The target is the BRCT domain of replication factor C subunit 1 from Saccharomyces cerevisiae.

Target sequence: GKPNCLLGLTIVFTGVLPTLERGASEALAKRYGARVTKSISSKTSVVVLGDEAGPKKLEKIKQLKIKAIDEEGFKQLIAGMPAEGGDGEAA

Starting minibinder: SLDEYFSKAERDRIVAALEDLIEPLLEEFERNIYKISRRSAKRIIKRVADAFLEMAKNDKKLREQIELTYETALDSIDEIFKRYGLEGNEENQ

The predicted pose of the binder on its target:
Amino acid sequence: GKPNCLLGLTIVFTGVLPTLERGASEALAKRYGARVTKSISSKTSVVVLGDEAGPKKLEKIKQLKIKAIDEEGFKQLIAGMPAEGGDGEAA
Amino acid sequence: SLDEYFSKAERDRIVAALEDLIEPLLEEFERNIYKISRRSAKRIIKRVADAFLEMAKNDKKLREQIELTYETALDSIDEIFKRYGLEGNEENQ
């Protein structure tokens, strides 16, 4: 991935991702310049959404209209490709 | 006095302030996961949220936003404890 390709993004990971452990996914995001938080807020740029995310987190993502992507979308984002938007998924 | 006391901009800033208080608490709970019970972590979040709800007593939209933020934080606490295999640790200290 391109250095600092996630600069300026605030990312939240929630739920269980298919292959990445939480610590590894967060470290990877930070390595490429993202700010990683545990809570979803108005400052959140994108949520990387896995299985079993809590229902109230899903509601807040929808209310704030935050872009939600899956693990593949996150990997594409690091690879320098436009991540497929999850806007329709969050609807 | 009934439904809206704050402007949208003010409501957004107040919710952001709550979110900014919650984030370091979640980090602290995870850092101390074997020293704090799930119930205790939730009680701390509730105390913070209750203070914000009192400030918002005359603004229904703000109270709804605070409630959602609070409930989202509870989901985050459950997720953290589950990741450490402690999802049933309410009563055992």

All structures and binding outcomes here are computed, not measured, and may be mistaken.

## Variant 1

Problem: Were the binder to carry A to H at position 16, E to Y at 71 and E to Y at 79, how would it fare against the starting design?

Solution: Likely far worse, so the start remains the incumbent. In helix 1, A16 only grazes target S42. In helix 3, E71 pairs with target K56, while E79 forms salt bridges with target R22 and K57 and hydrogen bonds with T14 and the G15 backbone. Losing these acids may be the cause, but the variant cannot be placed reliably.

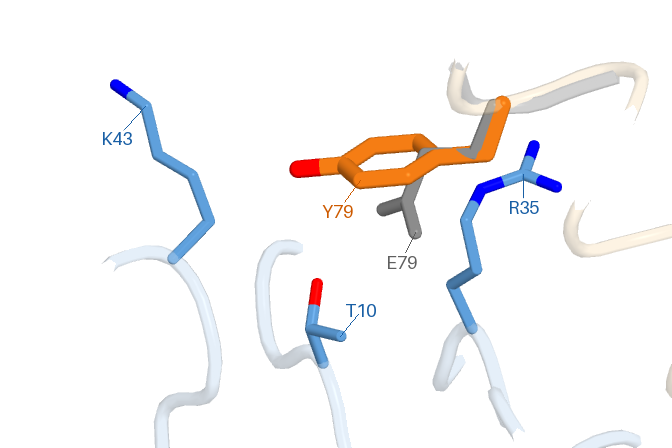
E to Y at position 79, with the old binder overlaid on the new pose: old side chain gray, new orange, and target T10, R35 and K43 blue. The close-ups each come from a single predicted structure, whose polar contacts are dashed; the text follows the consensus of the predictions, so the two can differ.

## Variant 2

Problem: Suppose N to L at position 58, K to R at 82 and R to N at 83 are introduced. What happens to binding?

Solution: It likely improves, and this becomes the incumbent. In helix 3, N83 still touches target R22 but, unlike arginine, brings no positive charge near R22 and K38. Less repulsion is a plausible reason, though no replacement is tested alone. Position 82 gives up its salt bridge to target E52, and loop position 58 makes no lasting contact either way.

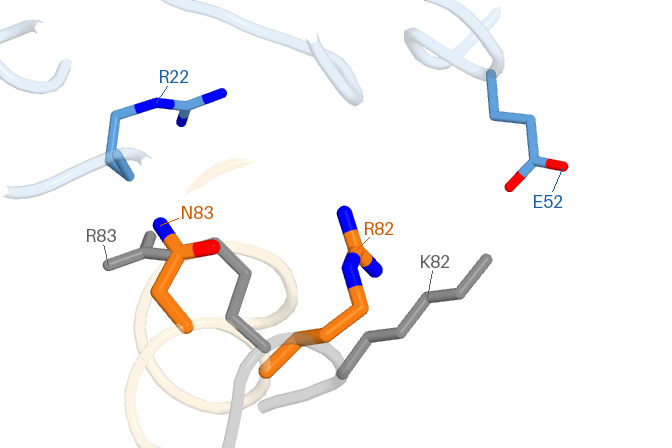
R to N at position 83 and K to R at 82, with target R22 and E52.

## Variant 3

Problem: What is the binding outcome of R to A at position 47, L to Y at 58 and L to M at 68?

Solution: A predicted reduction; the incumbent stays. Positions 47, in helix 2, and 58 never settle against the target. In helix 3, L68 rests against target K56, E59 and K60, whereas M68 keeps only E59, suggesting that branched leucine fits this patch better.

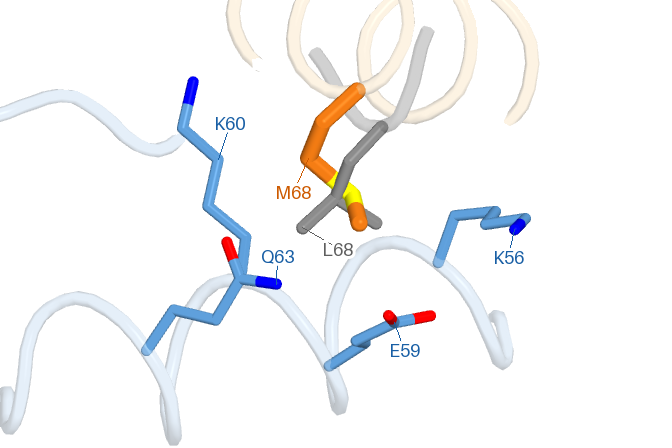
L to M at position 68, with target K56, E59, K60 and Q63.

## Variant 4

Problem: What is the verdict on T to D at position 69, T to W at 72 and D to Q at 75?

Solution: Unfavourable, with much weaker predicted binding, so none is kept. Along the incumbent's helix 3, T69 hydrogen-bonds to target K60, T72 lies against K57 and K60, and D75 meets K57. Tryptophan may be too bulky here, but without a dependable pose that remains a guess.

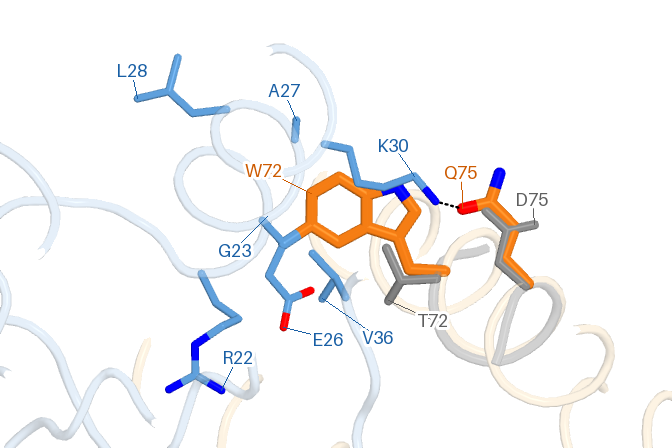
T to W at position 72 and D to Q at 75, old binder overlaid on the new pose, with target R22, E26 and K30.

## Variant 5

Problem: Were the binder to carry L to S at position 26 and E to V at 79, how would it fare?

Solution: Likely far worse than the incumbent, which stands. Serine is probably too small to replace L26, in helix 1, against target K38 and S39, and valine cannot reproduce the salt bridges of binder E79. The variant's placement is uncertain, and either loss could be responsible.

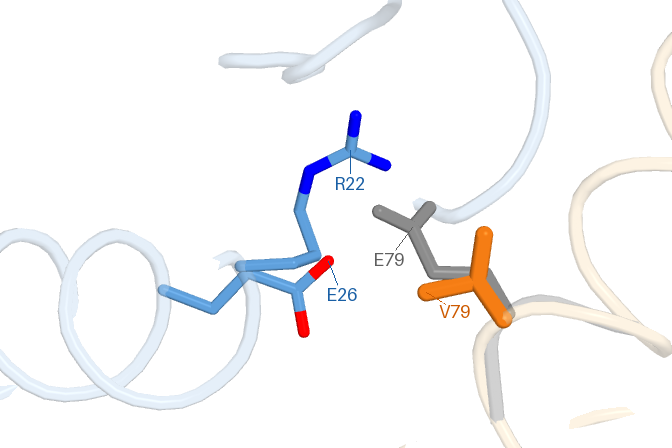
E to V at position 79, old binder overlaid on the new pose, with target R22 and E26.

## Variant 6

Problem: Suppose the binder takes E to Y at position 23, Q to S at 65 and E to W at 71. What happens?

Solution: Binding probably weakens greatly, and the incumbent remains. In helix 1, E23 hydrogen-bonds to the backbone of target K38 and S39; Y23 bonds instead to the I40 backbone and K60. In helix 3, W71 touches target K56 without the former salt bridge, and S65 merely brushes Q63. The new contacts apparently cannot make up for the two acids.

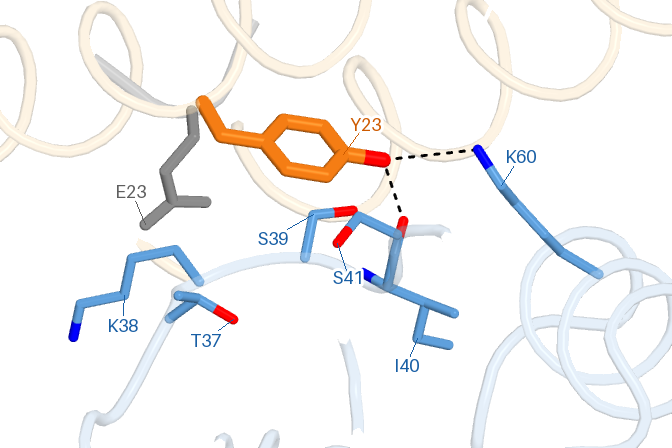
E to Y at position 23, with target T37 through S41 and K60.

## Variant 7

Problem: What is the outcome of E to T at position 23 and L to R at 68?

Solution: A large predicted reduction, so both are dropped. No trustworthy pose emerges, but threonine may be too short to reach the target backbone as E23 does, and arginine would bring positive charge beside target K56 and K60.

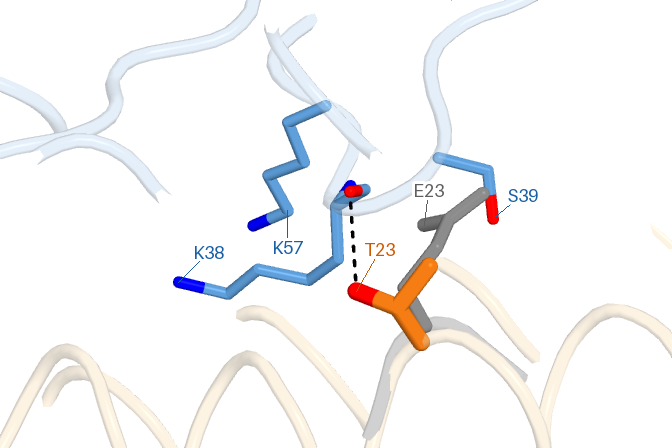
E to T at position 23, old binder overlaid on the new pose, with target K38, S39 and K57.

## Variant 8

Problem: What is the verdict on L to W at position 26, T to Q at 72 and S to Y at 76?

Solution: Strongly unfavourable for predicted binding; the incumbent holds. Its S76 hydrogen-bonds to the backbone of target K38, and its L26 and T72 already touch the target. Enlarging all three may crowd the interface, although the new complex is too uncertain to show this.

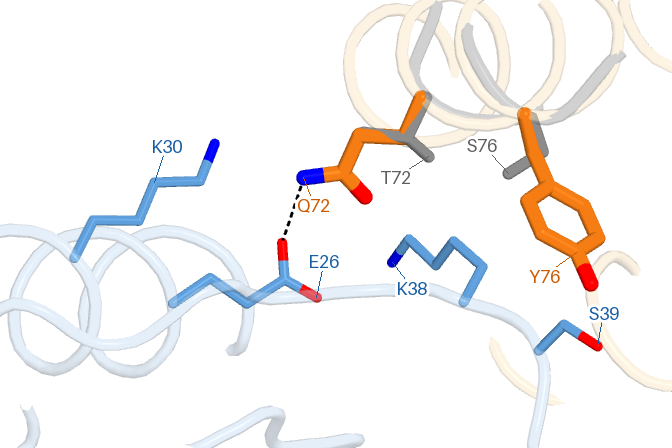
T to Q at position 72 and S to Y at 76, old binder overlaid on the new pose, with target E26, K30, K38 and S39.

## Variant 9

Problem: Were helix 1 to carry A to Q at position 16, E to Y at 19 and E to Y at 30, how would the binder fare?

Solution: Likely far worse, so nothing carries forward. Q16 gains a hydrogen bond to target S42, Y19 bonds to K60 and the I40 backbone, and Y30 leans on K38. Yet the salt bridges from binder E19, D20 and E30 to target K60, K43 and K38, respectively, disappear. Charge pairing seems to outweigh the added contact.

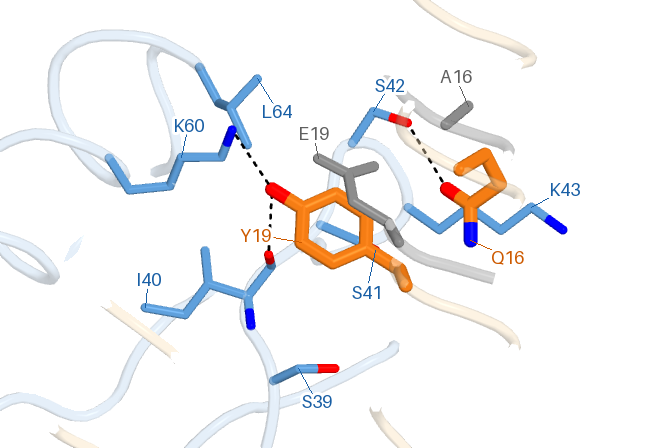
E to Y at position 19 and A to Q at 16, with target S39 through K43 and K60.

## Variant 10

Problem: Suppose E to I at position 71 and E to L at 79 are introduced. What happens to binding?

Solution: It probably weakens, leaving the incumbent in place. I71 touches target K56 but cannot pair with its charge. L79 only skims target T14 and K57, without glutamate's hydrogen bonds and salt bridges. Hydrophobic side chains appear to be poor substitutes for these acids.

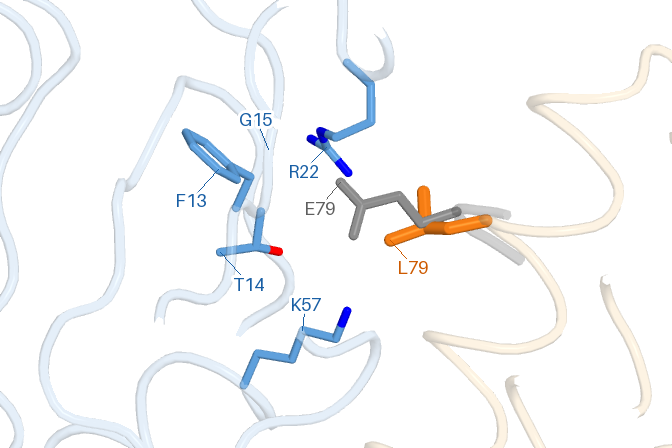
E to L at position 79, with target T14, G15, R22 and K57.

## Variant 11

Problem: What is the binding outcome of T to V at position 72 and S to D at 76?

Solution: A predicted improvement, giving a new incumbent. V72, similar in size to threonine but nonpolar, keeps target K57 and K60 and adds K56, perhaps suiting their hydrocarbon stems. D76 trades serine's bond to the target K38 backbone for a hydrogen bond to S39 and a salt bridge with K57, while binder E23 loses its bond to the S39 side chain. Either replacement, or both, may supply the gain.

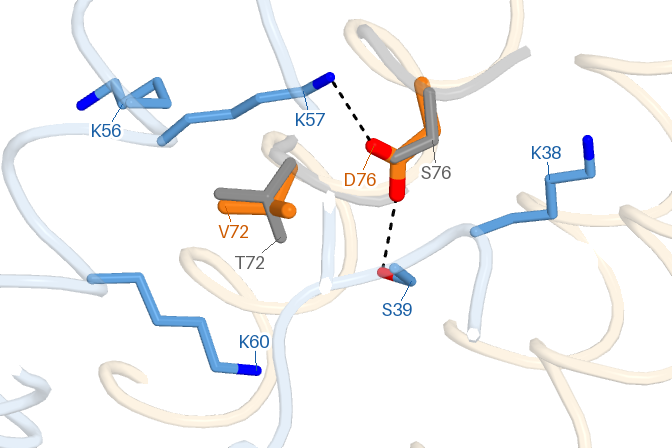
T to V at position 72 and S to D at 76, with target K38, S39, K56, K57 and K60.

## Variant 12

Problem: What is the verdict on S to T at position 7, E to Q at 27 and M to I at 55?

Solution: Neutral. Predicted binding is about the same, and the incumbent stays. Loop position 7 and helix 2 position 55 lie outside the interface, and position 27 in helix 1 only grazes the target around K38 with either residue. Elsewhere, binder I80 gains contact with target K38 as binder D75 loses K57.

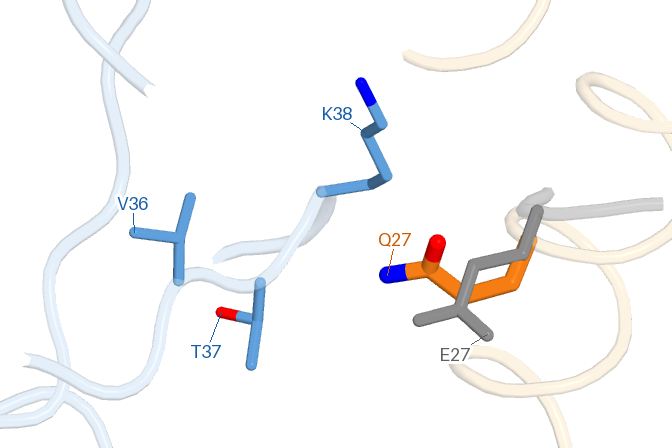
E to Q at position 27, with target V36, T37 and K38.

## Variant 13

Problem: Were the binder to carry I to V at position 22, E to Q at 27 and D to E at 75, how would it fare?

Solution: Likely slightly better, and all three enter the incumbent. D75 touches only target K57; the longer E75 lies along G54, K56 and K57 and hydrogen-bonds to the backbone of both lysines. That reach may explain the small gain, though it is not tested alone. In helix 1, position 22 has no lasting target contact and Q27 remains marginal. Binder I80 again meets target K38.

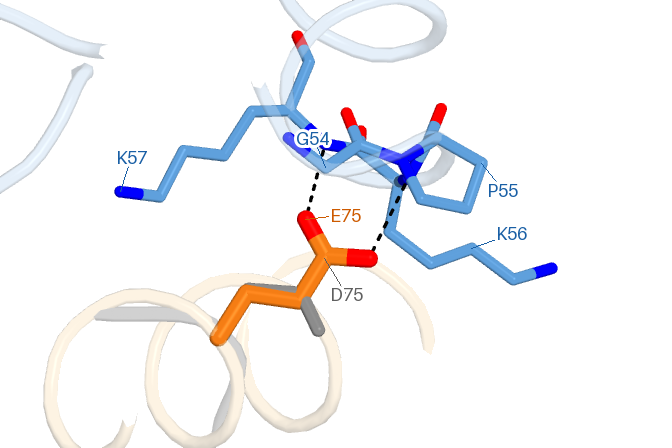
D to E at position 75, with target G54 through K57.

## Variant 14

Problem: Suppose E to N at position 19 and E to W at 30 are introduced. What happens?

Solution: Binding probably weakens, so neither is kept. N19 loses the hydrogen bonds to target S42 and holds K60 by a hydrogen bond instead of a salt bridge. W30 touches target K38 without pairing charges, and binder D20 loses its bridge to K43. As in variant 9, the acids of helix 1 seem to matter.

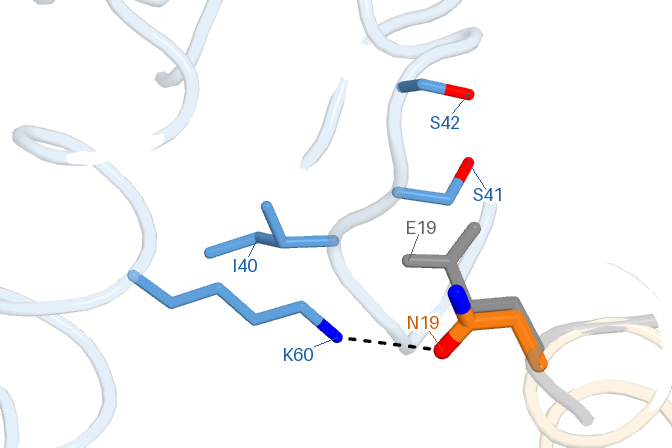
E to N at position 19, with target I40, S41, S42 and K60.

## Variant 15

Problem: What is the outcome of F to Y at position 6, R to E at 47 and A to T at 51?

Solution: No meaningful shift is predicted, and the incumbent stands. Loop position 6 and helix 2 positions 47 and 51 do not engage the target before or after. Binder E71 loses its salt bridge to target K56, for no evident reason and at little apparent cost.

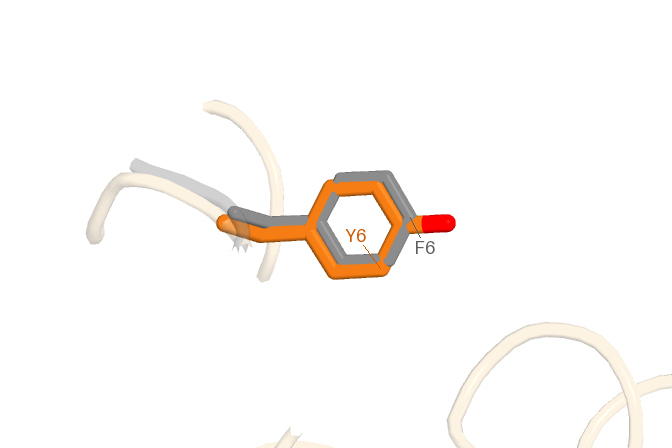
F to Y at position 6, with no target residue near enough to draw.

## What the target wants

The best design combines variants 2, 11 and 13 and is predicted to bind far better than the start: SLDEYFSKAERDRIVAALEDLVEPLLQEFERNIYKISRRSAKRIIKRVADAFLEMAKLDKKLREQIELTYEVALEDIDEIFRNYGLEGNEENQ

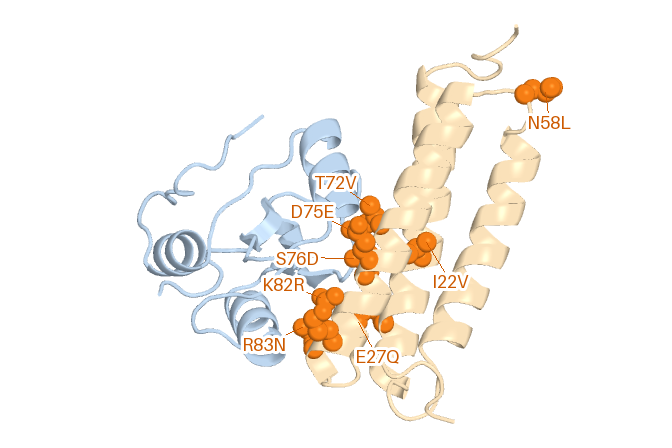
The final complex, with the target pale blue, the binder pale orange and side chains that differ from the start as orange spheres.

The predictions favour an acidic face on helices 1 and 3 against this lysine-rich site, especially acids that also accept hydrogen bonds. Binder E19 engages target S42 and K60, E23 the K38 and S39 backbone, E75 the K56 and K57 backbone, D76 both S39 and K57, and E79 the cluster of T14, G15, R22 and K57. Binder D20, E30 and E71 add further salt bridges.

Between these acids, the predictions favour modest nonpolar side chains at binder L26, L68, V72 and I80, lying against target lysines, and a neutral N83 beside target R22. They disfavour trading the central acids for aromatic or hydrophobic residues, enlarging positions 26, 72 and 76 with bulky groups, and placing arginine near the target's positive charges. Because the replacements come in groups, this overall pattern is firmer than the case for any single position.